The target is endoribonuclease YbeY.

Target sequence: MNKVSVTSLDKKCKKFEKKIKFAALKILKILKKTNVLVEIYLINNQKMRFLNKKFRGKNKTTTILSFEESRNFILPPSKYKKIGEIYLNEETRDKKQETRLLVHGLLHLFGYNHQEKNDRIRMEKAEQKLLLKIRSTKHEIRNNI

Starting binder: MKFLGLSPGSIIMEMILEAYDILIRAIKLHKKGEASEEEVEELKEEIDELIKMYKKFRRVFNA

Structure prediction before any mutation:
């Protein structure tokens, strides 16, 4: 069993917290992960720009930032292993892109990157495979009505 | 010092974002003459120290 917490810090997207939580839990299940903890925060455009500037040196907003849990910190014994946090821009949310963004952010938390060509290819293949499995589940639900 | 619960990194980030909200409000008050420039600069320094602390605990991977 995995744990996902979703919090809207600026209270604009509180109604989407459950949907995002459910989507993230489904992605973790498809990745065959167990006993992990992910924290997801919905923040406004201004805070996203601020974080992007302070951590990436880019004075512009973005749609998502992922912060992998530190290897240098030893947590107390727990049922769950904290893998990191995801910050989503609540003002640039696109319902058609939301699942793709969650897949992308979660893969980053598991050590995927796209710095070099081989890394990009590997991550893109993992993203495509996950997105296909998610779509297959949605078709199955609709076909069983 | 011992960190308990979900994540020490997310606690520090929450402090950063809360301090950011306070800073924005302090800048507005300073423009009205109701907060000093020193108060605004102290908040900026606090935020920078929190960010330094956070960076010791985190790696950033980005979309």

All structures and binding effects described here are computed, not measured.

What does L6I + D48N do to the starting binder, our first reference?

Result: Computed binding is essentially unchanged, and the reference stays. In the binder's opening loop, I6 trades packing against target L37 for a backbone hydrogen bond to target E39. In helix 2, neutral N48 gives up the salt bridge to target K54, so that bridge may be dispensable.

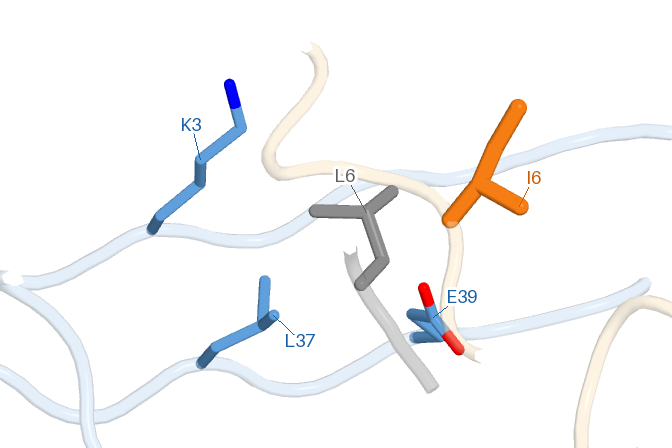
L6I beside target K3, L37 and E39, with the old side chain gray, the new one orange and target residues blue. Here and below, any dashes link polar atoms that lie close in one sampled model; the text goes by what most predictions agree on, which may be fewer bonds.

How does Y20W + R59H fare?

Result: The calculation disfavors it. In helix 1, W20 still lies against target Q46, K47 and F50 but lacks tyrosine's hydrogen bond to Q46. On the binder's strand, H59 keeps the backbone pairing with target E68. Losing either the hydroxyl or the positive charge could matter.

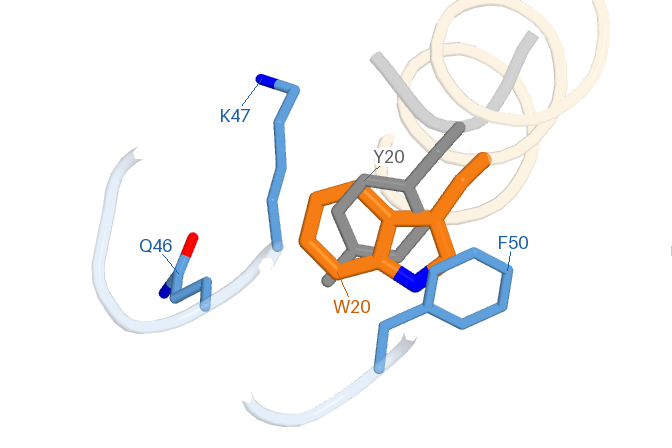
Y20W with target Q46, K47 and F50.

What follows from M13T + A63L?

Result: Computed binding drops sharply, and the binder cannot be placed reliably. In the reference, M13 of helix 1 nestles among target L51, F55, F67 and Y87, while terminal A63 touches target I64 and H104. Threonine may be too short and polar for that hydrophobic patch, or leucine too bulky for the terminus.

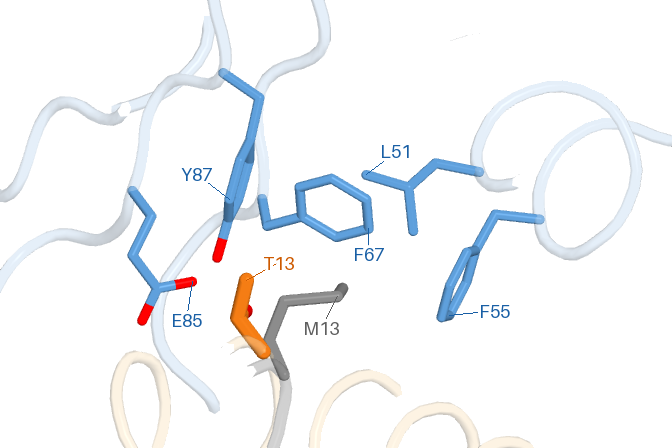
M13T, overlaid on the reference pose, with target L51, F55, F67 and Y87.

What about L17Q + F61K?

Result: The calculation strongly disfavors it, again finding no trustworthy binding mode. Binder L17 in helix 1 had rested against target K47 and L51, and F61 in the tail against target E68, H108 and N113. Both hydrophobic side chains turn polar together, so their effects cannot be separated.

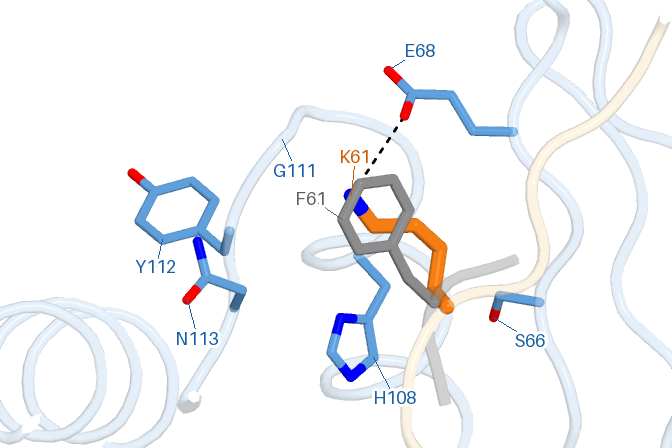
F61K with target S66, E68, H108 and N113.

How does the binder respond to F61N + A63N?

Result: The modelled interface improves, and this design becomes the reference. N61 keeps the backbone pairing with target S66 and the contact with H108, and adds a hydrogen bond to target E68. N63 swaps alanine's packing for a hydrogen bond to the backbone of target I64. Small amides appear to suit this polar edge.

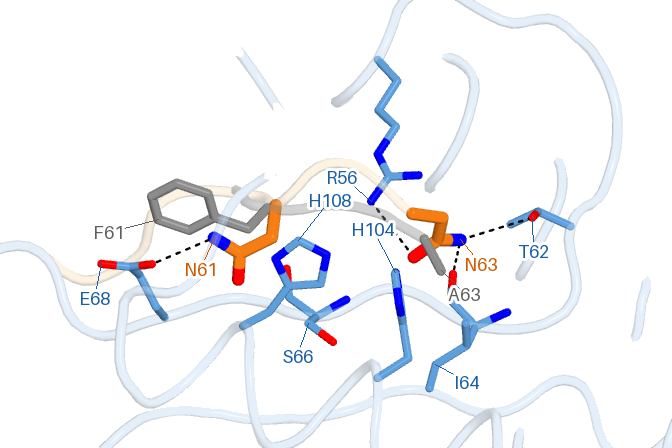
F61N + A63N with target I64, S66, E68, H104 and H108.

What is the effect of K55Y + V60I?

Result: Computed binding goes down. Y55 in helix 2 still touches target F55, and I60 on the strand still meets target F55, R56 and F67. The extra bulk finds no new partners, while binder S10 loses its packing against target E85.

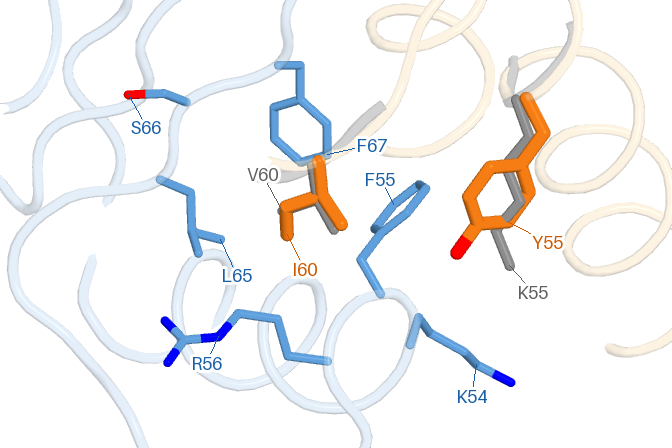
K55Y + V60I with target K54, F55, R56 and F67.

Where does L4K + V60P lead?

Result: The calculation favors it, and both mutations join the reference. In the opening loop, L4 only grazed target Y41, whereas K4 rests against target T7. P60 keeps target F55 and F67, lets go of R56, and may stiffen the strand. Binder E14 also gains contact with target Y41. Neither mutation can be credited alone.

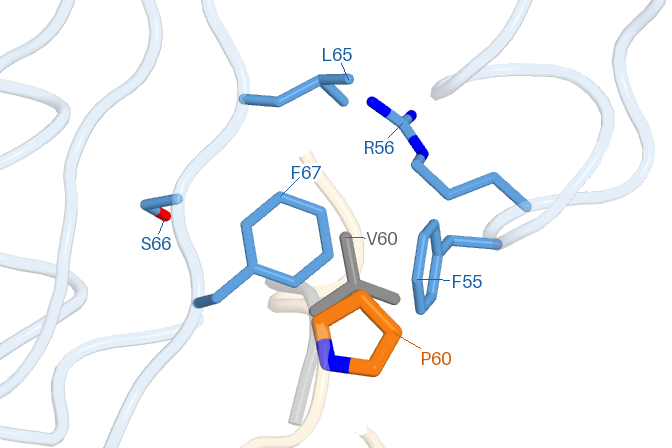
V60P with target F55, R56 and F67.

What happens with E18N + N62S?

Result: The modelled interface deteriorates markedly. Position 18 in helix 1 has no lasting target contact before or after, and S62 in the tail adds a backbone hydrogen bond to target H108. The harm may be indirect, since binder S7 loses its hydrogen bond to target E39 and binder E14 detaches from target Y41.

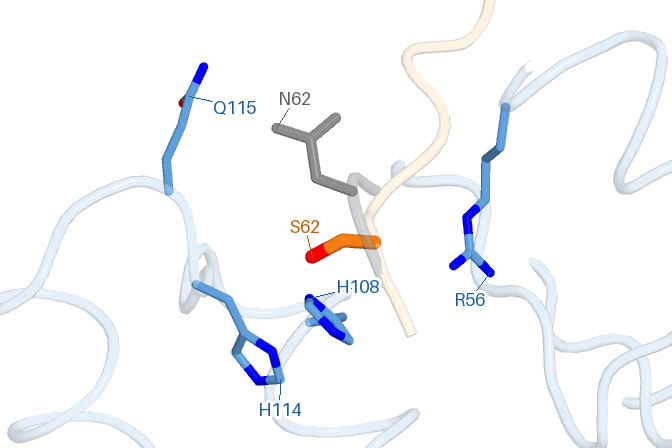
N62S with target R56, H108, H114 and Q115.

How does I22K + K55R compare with the reference?

Result: Predicted binding stays about level, so neither mutation is kept. Position 22 in helix 1 remains outside the interface. R55 retains contact with target F55 and adds a hydrogen bond to the backbone of target K54, without evident benefit.

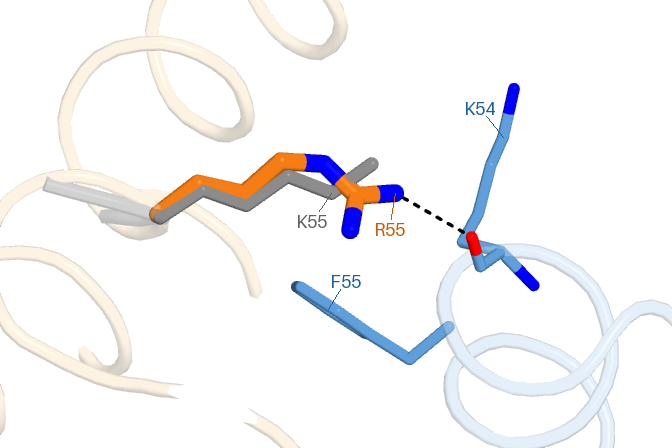
K55R with target K54 and F55.

What comes of S10D + N61D?

Result: Computed binding falls steeply. In helix 1, S10 had hydrogen-bonded to target E39 and E85. Binder D10 forms a salt bridge with target K82 but sits beside E85, which probably repels it. D61 gains a salt bridge to target R56 and loses the bond to target E68. The binder shifts, and its K4 and L6 lose contacts.

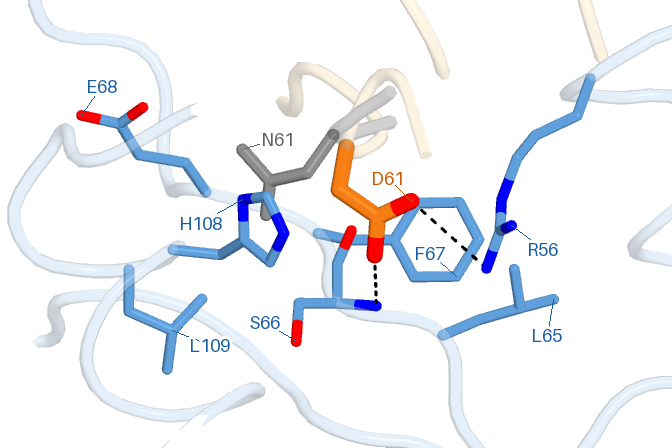
N61D with target R56, S66, E68 and H108.

And the combination K55R + N62S?

Result: The calculation shows no real preference, and the reference stands. R55 again reaches the backbone of target K54. Where N62 only brushed target R56 and Q115, S62 makes a backbone hydrogen bond to the former and packs against the latter. Its tolerance here suggests that E18N was the problem in the earlier pairing.

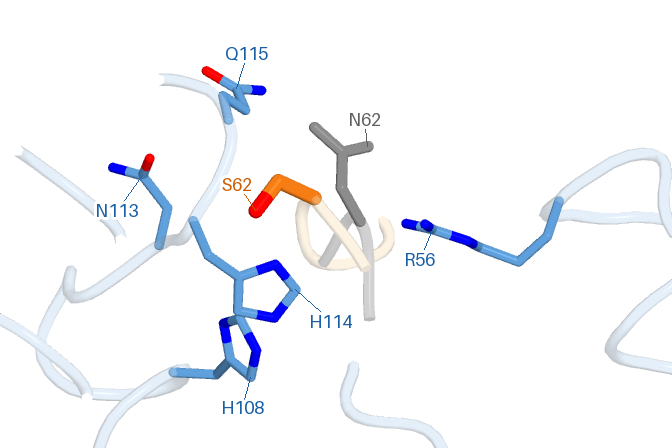
N62S with target R56, H108 and Q115.

What does G5S + Y54F bring?

Result: It is predicted to impair binding greatly. F54 in helix 2 keeps target F55 and F67 but has no hydroxyl to bond with target E85. Binder S5 gains a hydrogen bond to target E39, yet its loop neighbors K4 and L6 lose contacts. The hydroxyl, glycine's flexibility or both may be needed.

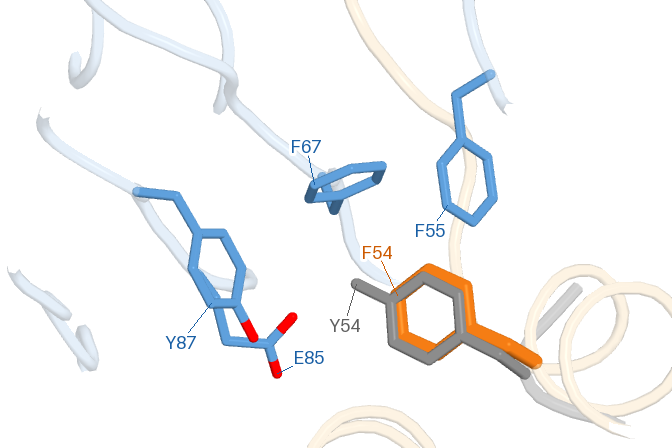
Y54F with target F55, F67, E85 and Y87.

How do the charge reversals E14K + R58E play out?

Result: The calculation heavily disfavors them. K14 in the binder's helix 1 loses the hydrogen bond and packing with target Y41. On the strand, R58 had formed a salt bridge with target E85. E58 finds target K82 but faces the acidic E69 and E85, a likely source of repulsion.

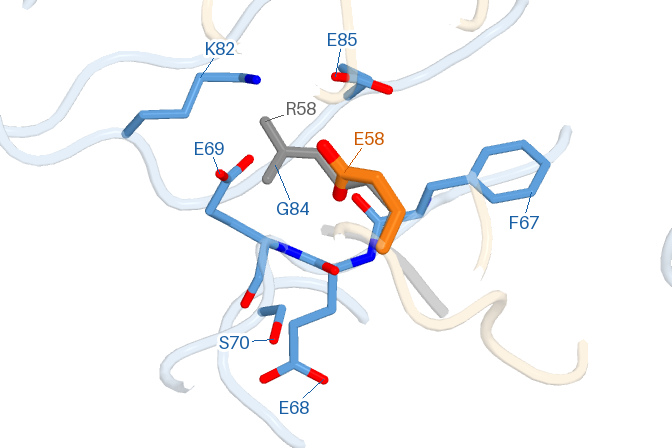
R58E with target F67, E69, K82 and E85.

What changes with M13G + P60M?

Result: Computed binding goes far down. G13 only skims target Y87, vacating the hydrophobic patch that methionine filled, and glycine may also loosen the helix. M60 keeps target F55 and F67 and adds R56, making position 13 the likelier cause.

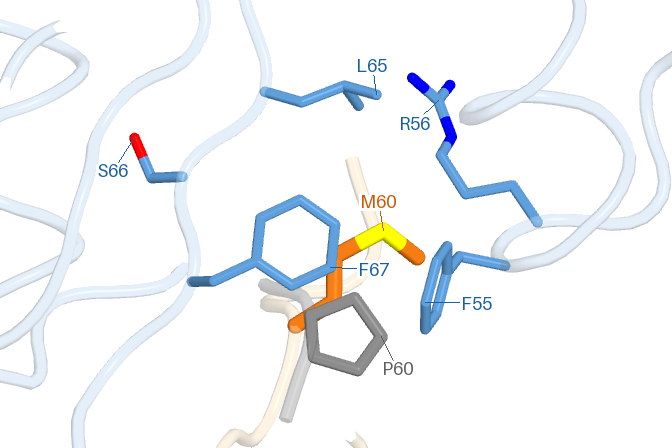
P60M with target F55, R56 and F67.

How does S10I + N61L turn out?

Result: The modelled interface deteriorates severely. I10 lies against target E39, Y41 and E85, and L61 against target S66, E68, H108 and L109. Neither side chain can hydrogen-bond, so they probably cover the target's acidic groups without offering them a partner.

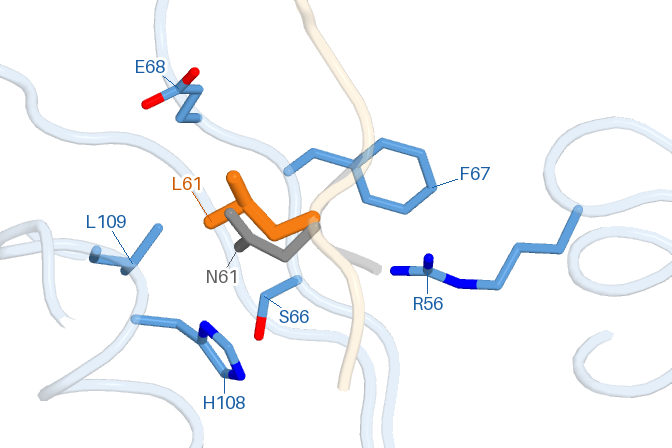
N61L with target S66, E68, H108 and L109.

What does P60V + N61Y do?

Result: Predicted binding is much weaker. V60 regains contact with target R56, and Y61 keeps the backbone pairing with target S66 and a hydrogen bond to E68. These local contacts do not explain the drop, though the binder's opening loop also rearranges its contacts.

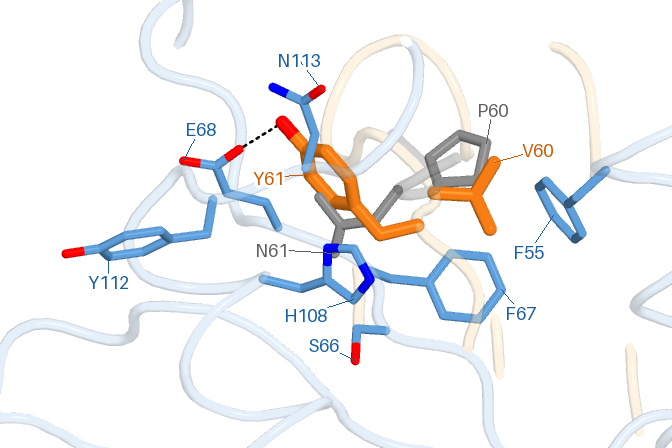
P60V + N61Y with target F55, S66, F67, E68 and H108.

What about I47Q + P60M?

Result: It is predicted to impair binding. Q47 in helix 2 still touches target F50, but its amide is probably a poorer match for that ring. M60 now has no lasting target contact, unlike in the earlier design, and binder I51 loses target F55.

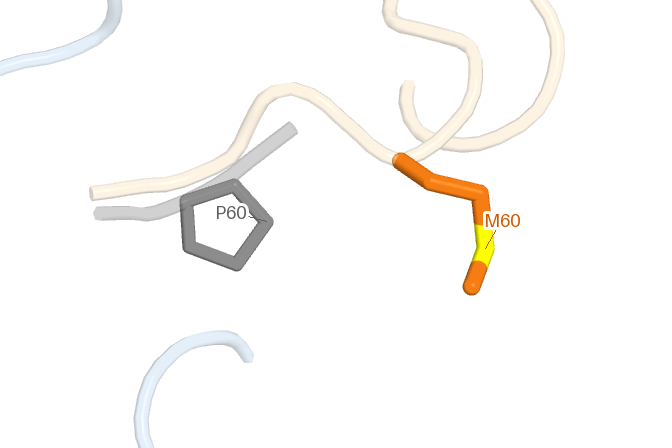
P60M, with the reference binder overlaid on the new pose and no target residue near enough to draw.

The best design carries L4K + V60P + F61N + A63N. The calculation strongly favors it over the start and models its interface with confidence.

Final binder: MKFKGLSPGSIIMEMILEAYDILIRAIKLHKKGEASEEEVEELKEEIDELIKMYKKFRRPNNN

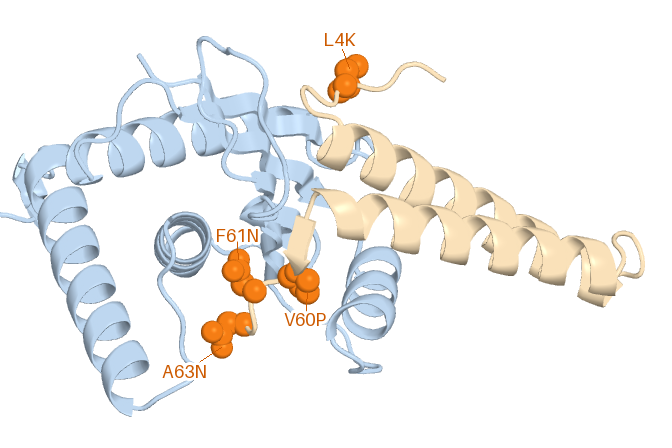
The final complex, with the target pale blue, the binder pale orange and the mutated side chains as orange spheres.

The predictions favor a hydrophobic center with polar edges, although paired mutations leave individual roles inferred. At the center, binder position 13 suits a long nonpolar side chain against target L51, F55, F67 and Y87, supported by binder L17, Y20, I47, Y54 and P60. The target's acidic E39 and E85 are best met by a small hydrogen-bond donor at binder position 10, a tyrosine hydroxyl at 54 and a positive charge at 58. Nearby, binder K4 and E14 engage target T7 and Y41. Binder positions 59 and 61 pair their backbones with target E68 and S66, and the favored tail has asparagine at 61 and 63.

The predictions argue against shrinking binder residue 13, placing acids at 10 or 58, making 10 hydrophobic, or replacing N61 with a charged or bulky residue. They also favor preserving the contacts of binder K4 and L6, which are disrupted in many of the most disfavored designs.